Fitting a minibinder to the helices of ZapA

How does a small protein hold on to a long helical surface where greasy side chains alternate with acidic ones? Covering nonpolar patches shields them from water, but covering a charge costs energy unless it finds a partner. That is the problem on ZapA, a cell division protein from Paracoccaceae, and our binder meets it with two helices joined by a loop.

Target sequence: MPELTLEIGGRLYEVACESGQEASLERAAALLDAEASRLTDEMGRSVEKRMLLLAGLMLGDTMMAVEQRLANAEERIRSAEERARIAEAKSAMLAANALKLESSMHHRGAQAEIDRLQTENQAAMELLSQVLAEVDALADAAERR

Starting binder: SSSIGKFLSEEEKRLKKRLEKIAEFALNAGKNLRSSPFFPPEKKEELEKLIKQAKKILKKIKS

This is the structural model for those sequences.
Amino acid sequence: MPELTLEIGGRLYEVACESGQEASLERAAALLDAEASRLTDEMGRSVEKRMLLLAGLMLGDTMMAVEQRLANAEERIRSAEERARIAEAKSAMLAANALKLESSMHHRGAQAEIDRLQTENQAAMELLSQVLAEVDALADAAERR
Amino acid sequence: SSSIGKFLSEEEKRLKKRLEKIAEFALNAGKNLRSSPFFPPEKKEELEKLIKQAKKILKKIKS
């Protein structure tokens, strides 16, 4: 049975592990060490048990914060998806209606319909602008993770 | 630990694909508006900027 030497909070620990689990255990130790090392710097050389307990609690708090950020991002993406789908459907409908108007146009009443279409096209463009700003912000946030 | 890292990587891929689709919908919307014979002429320059922005975002997401 292989043994690993793990460094956590400036201390070395030898643990037995099943063959093939070394990389997983080393990654888990690295996460715990990040919190434990910060605690060691702040508190000096505290009791090992207390240090590891606090590091574990801080890691748990970090995980909950990550989960909250993910849930927030999913809601923002869901909202942007709905608005983007609306913008695409509306712009397609407006283009189709405008082509029908152009092909069957009579002078009577045409200007009022053109004005209405132009107003709706401007509203769709403003929605498009909102969607693109949100997508750009979300893409930037995803890269900084 | 290993499963946490794998979970986050898979969620990042999933979110990136959704963002790509959103940017594609936006690009299509911009192209539809550009093809409209009655689109407000005073807004055409602004629309072209939005279409360029959508293309830039798509490239950023796909990179």
């Amino acid at each position: 049975m292989p043994e690993l030497t793990l460094e956590i909070g400036g201390r070395l620990y030898e643990v037995a592990c099943e063959s093939g689990q070394e990389a997983s255990l080393e990654r888990a130790a690295a996460l715990l060490d990040a919190e434990a090392s910060r605690l060691t710097d702040e508190m000096g050389r505290s009791v090992e048990k207390r240090m590891l307990l606090l590091a574990g609690l801080m890691l748990g708090d970090t995980m909950m914060a990550v989960e909250q950020r993910l849930a927030n991002a999913e809601e923002r993406i869901r909202s942007a998806e709905e608005r983007a789908r609306i913008a695409e459907a509306k712009s397609a409908m407006l283009a189709a209606n405008a082509l029908k108007l152009e092909s069957s146009m009579h002078h009577r009443g045409a200007q009022a319909e053109i004005d209405r279409l132009q107003t709706e096209n401007q509203a769709a463009m403003e929605l498009l602008s909102q969607v693109l700003a949100e997508v750009d912000a979300l893409a930037d946030a995803a890269e900084r993770r | 630990s290993s499963s946490i890292g794998k979970f986050l990587s898979e969620e990042e891929k999933r979110l990136k694909k959704r963002l790509e689709k959103i940017a594609e919908f936006a690009l299509n919307a911009g192209k539809n508006l550009r093809s409209s014979p009655f689109f407000p002429p005073e807004k055409k320059e602004e629309l072209e900027k939005l279409i360029k922005q959508a293309k830039k975002i798509l490239k950023k997401i796909k990179s």

Every structure and every effect on binding here is a computational judgment of a modelled interface, not a measurement. Each step edits the binder's best version so far, the baseline.

Q: What happens with lysine in place of Phe25, in the first helix?

A: The design is predicted to bind better, and becomes the baseline. Phenylalanine lies against target Ala84, Arg85 and Glu88. Lysine still touches Ala84 and adds a salt bridge to Glu88, so pairing that acid probably beats covering it with a ring.

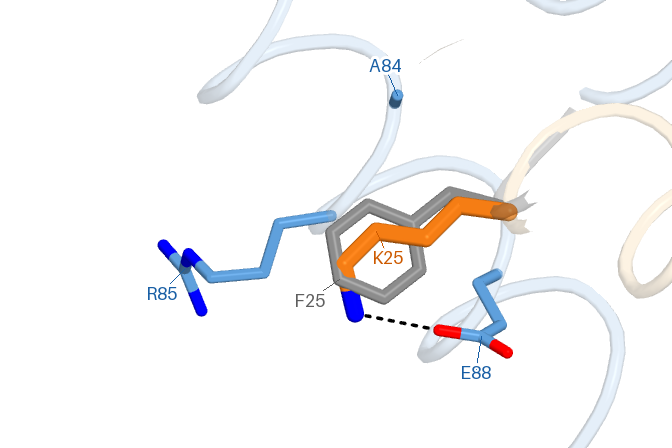
Lysine (orange) in place of Phe25 (gray), with target Ala84, Arg85 and Glu88 (blue). Here and below, any dashes link polar atoms that lie close in one sampled model; the text goes by what most predictions agree on, which may be fewer bonds.

Q: And methionine in place of Lys43, in the second helix?

A: It scores level with the baseline, which stays. Both side chains rest on target Gln122 and Met125, suggesting that the charge matters little here.

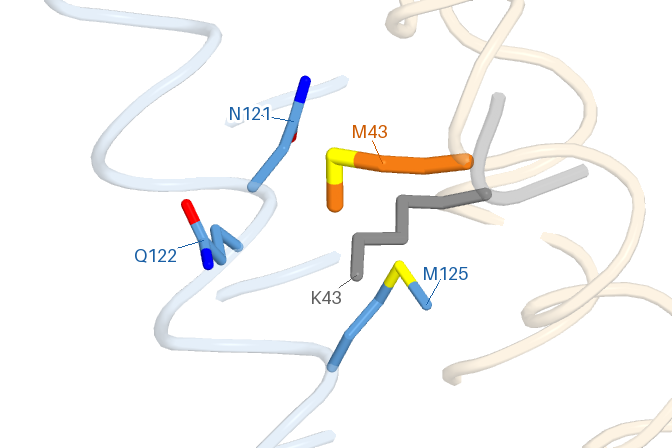
Methionine in place of Lys43, with target Gln122 and Met125.

Q: How does arginine fare in place of Ile22, in the first helix?

A: It is predicted to bind far worse and is dropped. Isoleucine nestles among target Ala80, Glu81 and Val135, whereas the variant cannot be placed reliably. A long, charged side chain probably fits this largely nonpolar spot poorly.

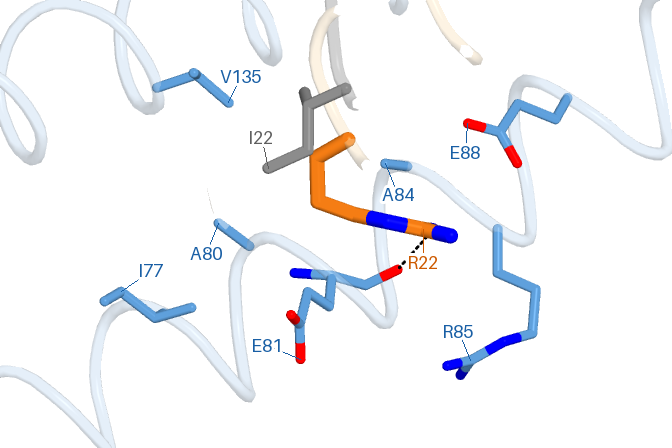
Arginine in place of Ile22, with target Ala80, Glu81 and Val135.

Q: What about phenylalanine in place of Leu50, in the second helix?

A: The calculation has no preference, so leucine stays. The ring keeps target Leu128, Ser129 and Leu132 but loses Met125, apparently trading one hydrophobic fit for another.

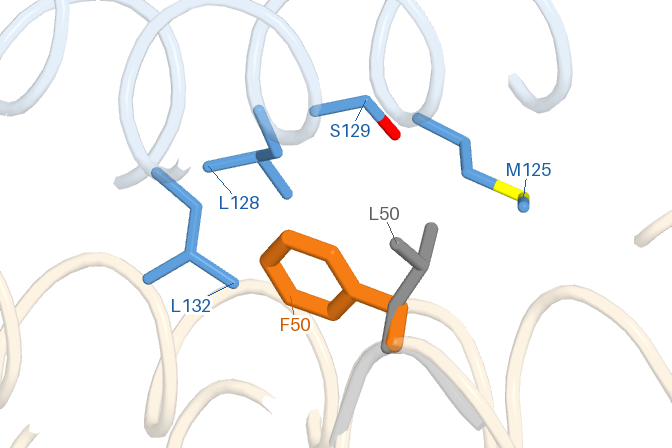
Phenylalanine in place of Leu50, with target Met125, Leu128, Ser129 and Leu132.

Q: Suppose we put serine in place of Leu15, alanine in place of Pro40 and isoleucine in place of Ala54?

A: The set is predicted to make little difference and is not kept. In the first helix, serine nearly loses leucine's contact with target Ile77. The loop alanine still meets target Gln118, and the second-helix isoleucine still meets Leu132. Small gains and losses could be cancelling.

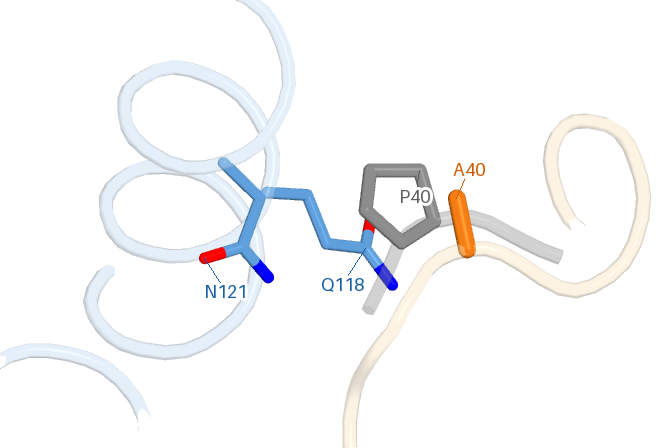
Alanine in place of Pro40, with target Gln118 and Asn121.

Q: What does proline do in place of Arg18, in the first helix?

A: It is predicted to be harmless but no help, so arginine stays. Proline retains target Ile77, gives up salt bridges to Glu74 and Glu81, and removes a like-charge approach to Arg78. That relief may offset some of the loss, though the contacts do not explain why a helix-straining residue is tolerated.

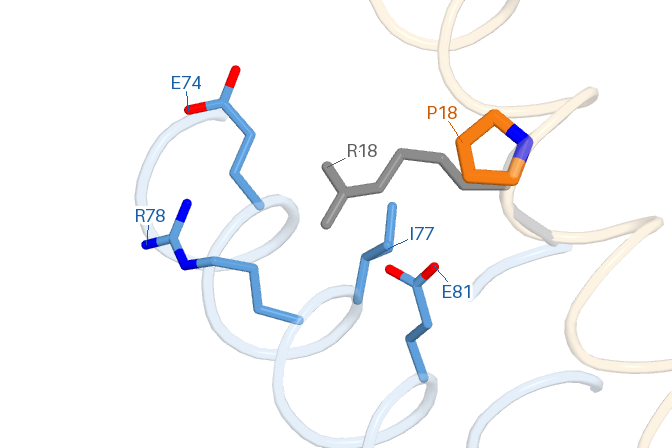
Proline in place of Arg18, with target Glu74, Ile77, Arg78 and Glu81.

Q: And tyrosine in place of Lys60, near the end of the second helix?

A: The prediction hardly moves, and neither does the baseline. Salt bridges to target Asp136 and Asp140 give way to contact with Ala139 and Glu143. Either arrangement seems to serve.

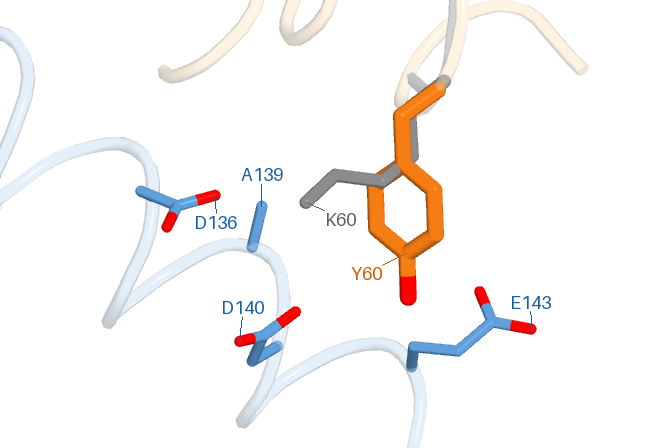
Tyrosine in place of Lys60, with target Asp136, Ala139, Asp140 and Glu143.

Q: What follows from glutamine in place of Arg18, valine in place of Ala26 and leucine in place of Ala29, all in the first helix?

A: The combination is disfavored by the calculation and set aside. Glutamine loses the salt bridges to target Glu74 and Glu81. Valine extends from target Leu132 to Leu128 and Val131, and leucine from Ala87 to Glu88 and Leu128. Meanwhile, binder Asn28 and Asn32 lose their hydrogen bonds to target Glu88 and Ser91. Added bulk may displace the helix, but no single edit can be blamed.

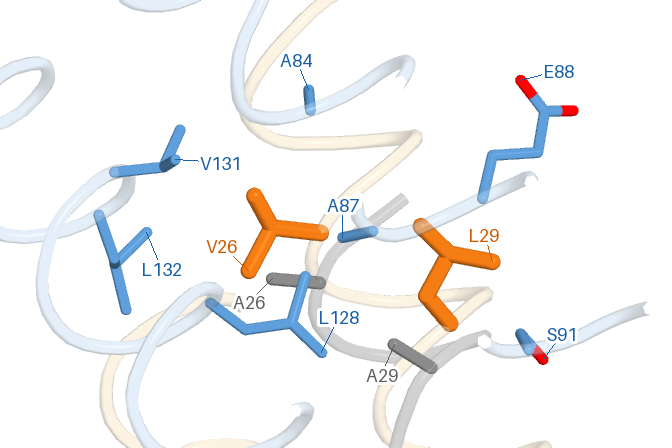
Leucine in place of Ala29 and valine in place of Ala26, with target Ala87, Glu88, Leu128, Val131 and Leu132.

Q: How about threonine in place of Ser3, at the start of the first helix?

A: It scores about the same and is not adopted. Serine only grazes target Ser24, while threonine leans on Arg27, a peripheral contact that seems to add little.

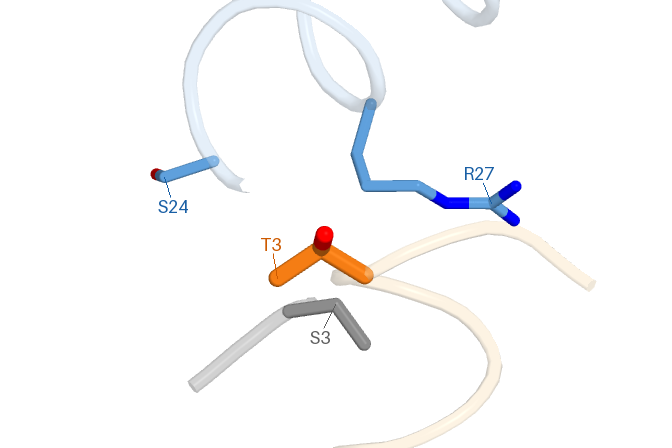
Threonine in place of Ser3, with target Ser24 and Arg27.

Q: What if we combine lysine in place of Arg14, proline in place of Ala29 and methionine in place of Leu47?

A: This variant scores far below the baseline and is discarded. The original residues pair with target Glu74, touch Ala87 and cover Met125, respectively; afterwards, no dependable complex emerges. Proline may disrupt the first helix where it approaches the target closely, although it is not tested alone here.

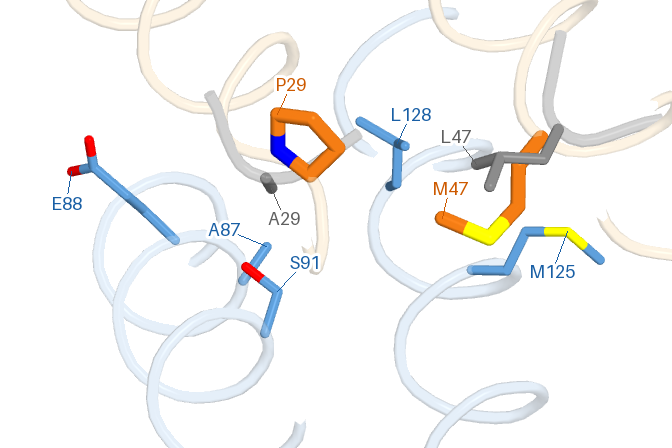
Methionine in place of Leu47 and proline in place of Ala29, laid onto the earlier design's pose, with target Ala87, Glu88 and Met125.

Q: And phenylalanine in place of Glu46, in the second helix?

A: The edit is predicted to be neutral, so glutamate remains. Either residue touches target Met125, and the ring finds no new partner.

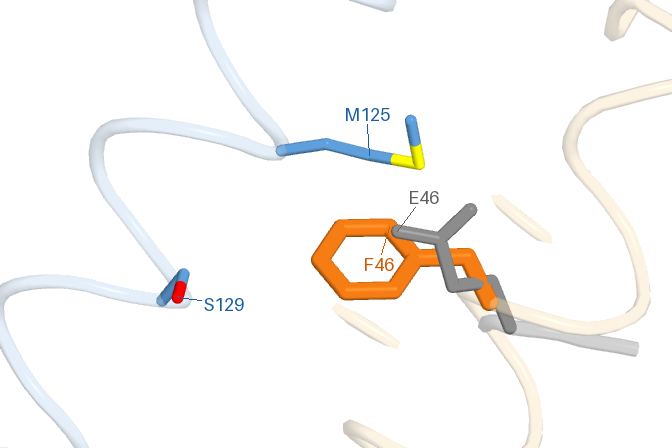
Phenylalanine in place of Glu46, with target Met125 and Ser129.

Q: What comes of tyrosine in place of Ile4, early in the first helix?

A: It scores alongside the baseline and is left behind. Tyrosine keeps target Met63 and adds a hydrogen bond to Glu67, which may be worth little more than the bonds to water it replaces.

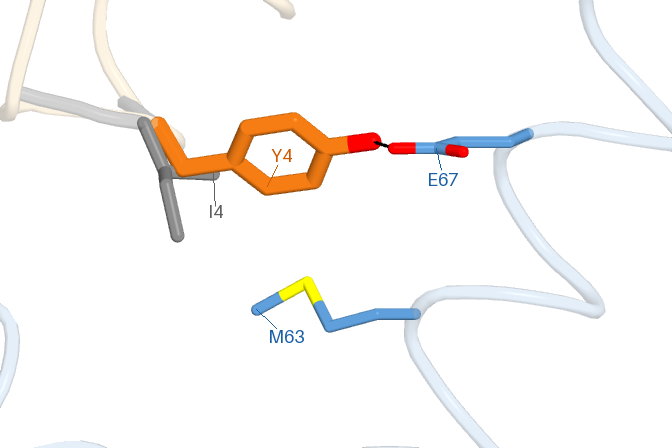
Tyrosine in place of Ile4, with target Met63 and Glu67.

Q: What about glutamine in place of Leu15, tryptophan in place of Phe39 and valine in place of Ala54?

A: Together they are favored by the calculation, and all enter the baseline. Their target partners are unchanged: Ile77 for position 15, Asn121 and Met125 for loop position 39, and Leu132 for position 54. Binder Phe38 gains target Leu117, while a few contacts elsewhere lapse. Larger side chains may cover the hydrophobic surface more fully, but the contacts do not settle the cause or divide the credit.

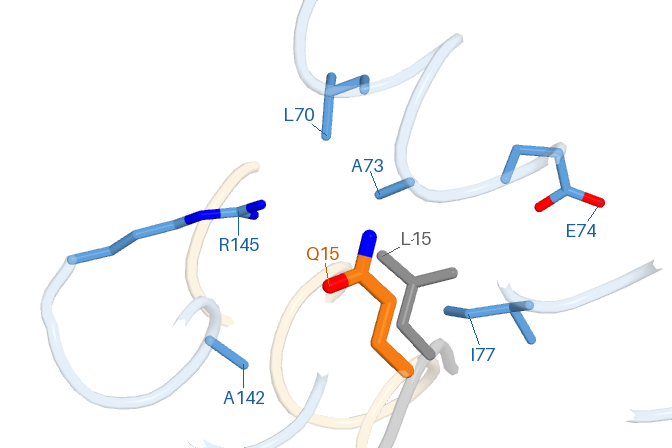
Glutamine in place of Leu15, with target Leu70, Glu74 and Ile77.

Q: How does methionine fare in place of Ala26, in the first helix?

A: It scores above the baseline and is carried forward. Alanine by now only brushes target Leu128, whereas methionine reaches Leu128, Val131 and Leu132, plausibly filling a hydrophobic gap. Valine reached the same residues in a disfavored combination, so methionine's flexibility, or the absence of those accompanying edits, may matter.

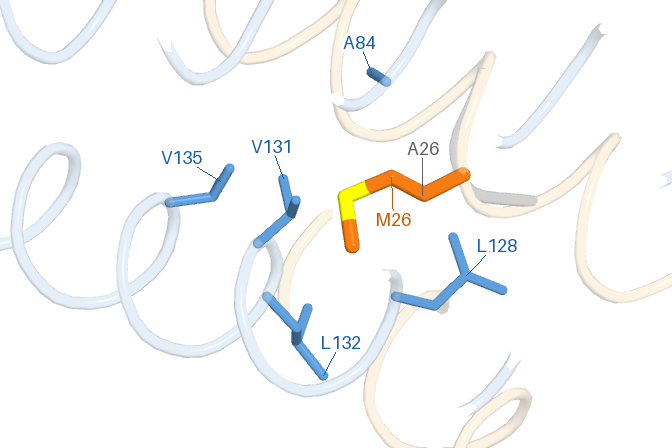
Methionine in place of Ala26, with target Leu128, Val131 and Leu132.

Q: And alanine in place of Gly30, one turn along?

A: No real change is predicted, and glycine stays. Alanine generally suits helices better, but both residues only skim target Leu128.

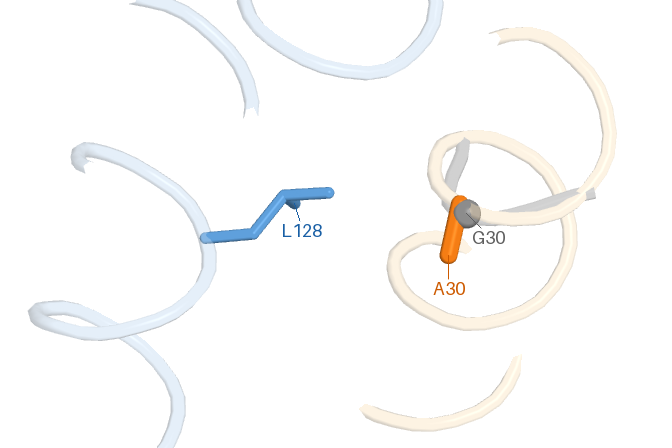
Alanine in place of Gly30, with target Leu128.

Q: Suppose we put valine in place of Ser2, valine in place of Lys16 and phenylalanine in place of Ile22?

A: The set is predicted to be very harmful and is dropped. The baseline residues touch target Arg27, form a salt bridge to Glu143 and fit among Ala80, Glu81 and Val135, respectively. The variant has no trustworthy placement. Given the arginine result, crowding at position 22 is a reasonable suspect, though the other edits may contribute.

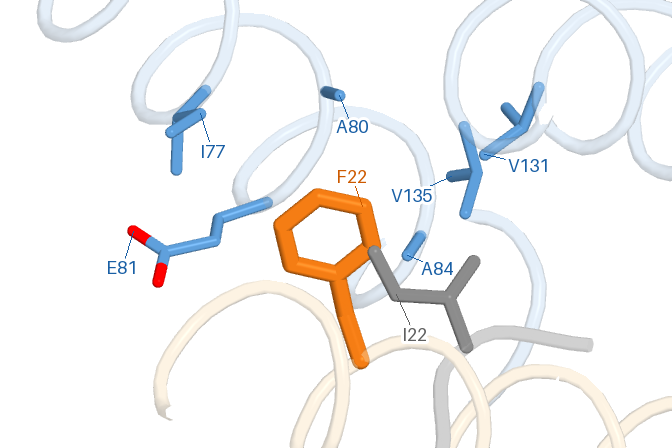
Phenylalanine in place of Ile22, with target Ala80, Glu81 and Val135.

Q: What happens with valine in place of Ile57, in the second helix?

A: The calculation rates them alike, so isoleucine remains. The shorter side chain still reaches target Leu132 and Asp136, making the extra carbon seem dispensable.

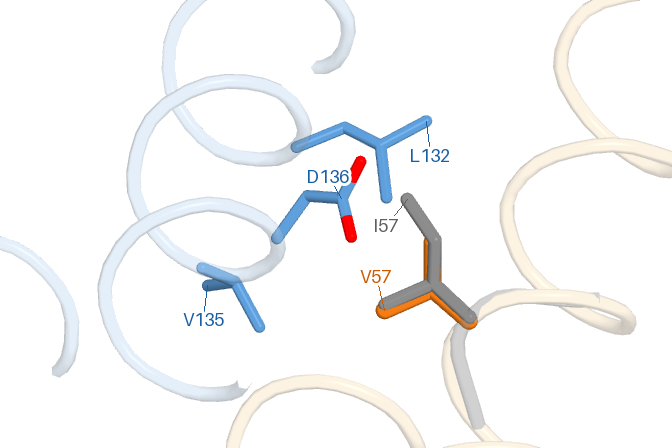
Valine in place of Ile57, with target Leu132, Val135 and Asp136.

Q: And glutamate in place of Ser2, at the binder's amino-terminal tip?

A: It is predicted to bind about as well and is not kept. Serine touches target Arg27, but glutamate finds no lasting partner despite its complementary charge, perhaps because this end is mobile.

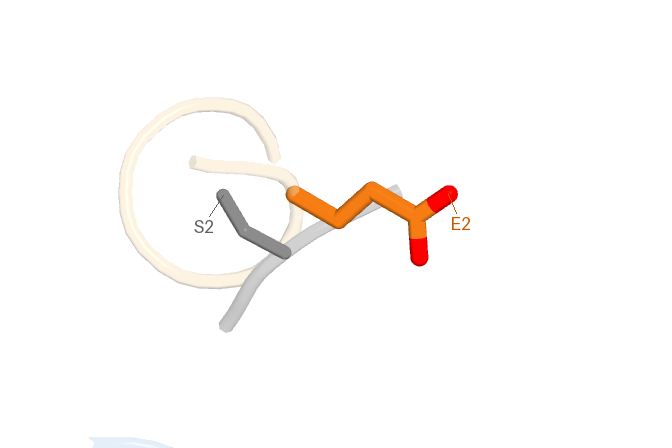
Glutamate in place of Ser2, with the old binder laid onto the new pose and no target residue close enough to draw.

The best design carries Gln15, Lys25, Met26, Trp39 and Val54. It scores far above the start, and its interface is modelled with confidence.

Final binder: SSSIGKFLSEEEKRQKKRLEKIAEKMLNAGKNLRSSPFWPPEKKEELEKLIKQVKKILKKIKS

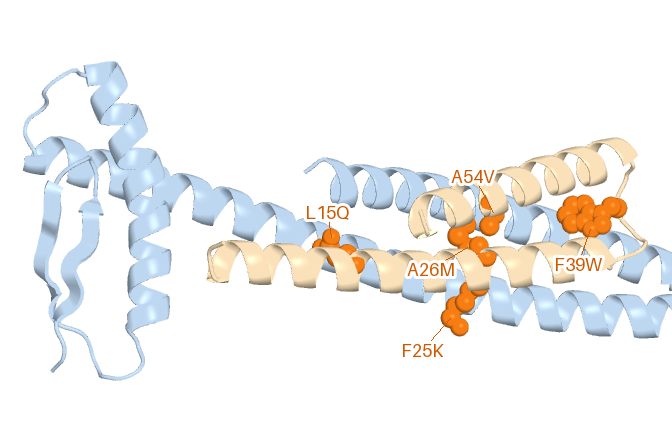
The final complex, with the target pale blue, the binder pale orange and side chains that differ from the start as orange spheres.

What, then, does this target want? The predictions favor a fitted hydrophobic core: compact isoleucine at binder position 22 against target Ala80 and Val135, and flexible methionine at 26 against Leu128, Val131 and Leu132. Binder Leu19, Leu47, Leu50, Val54 and Ile57 extend that nonpolar surface, while the loop aromatics Phe38 and Trp39 cover the target around Leu101, Leu117 and Met125.

Beside the core, they favor lysine at 25 paired with target Glu88, and the best design retains hydrogen bonds from binder Asn28 and Asn32 to target Glu88 and Ser91. The salt bridges from binder positions 18 and 60 appear replaceable, and edits at the amino-terminal end gain little. The predictions argue against a long, charged side chain at 22 and, less firmly because those edits come in groups, against a ring there or leucine or proline at 29.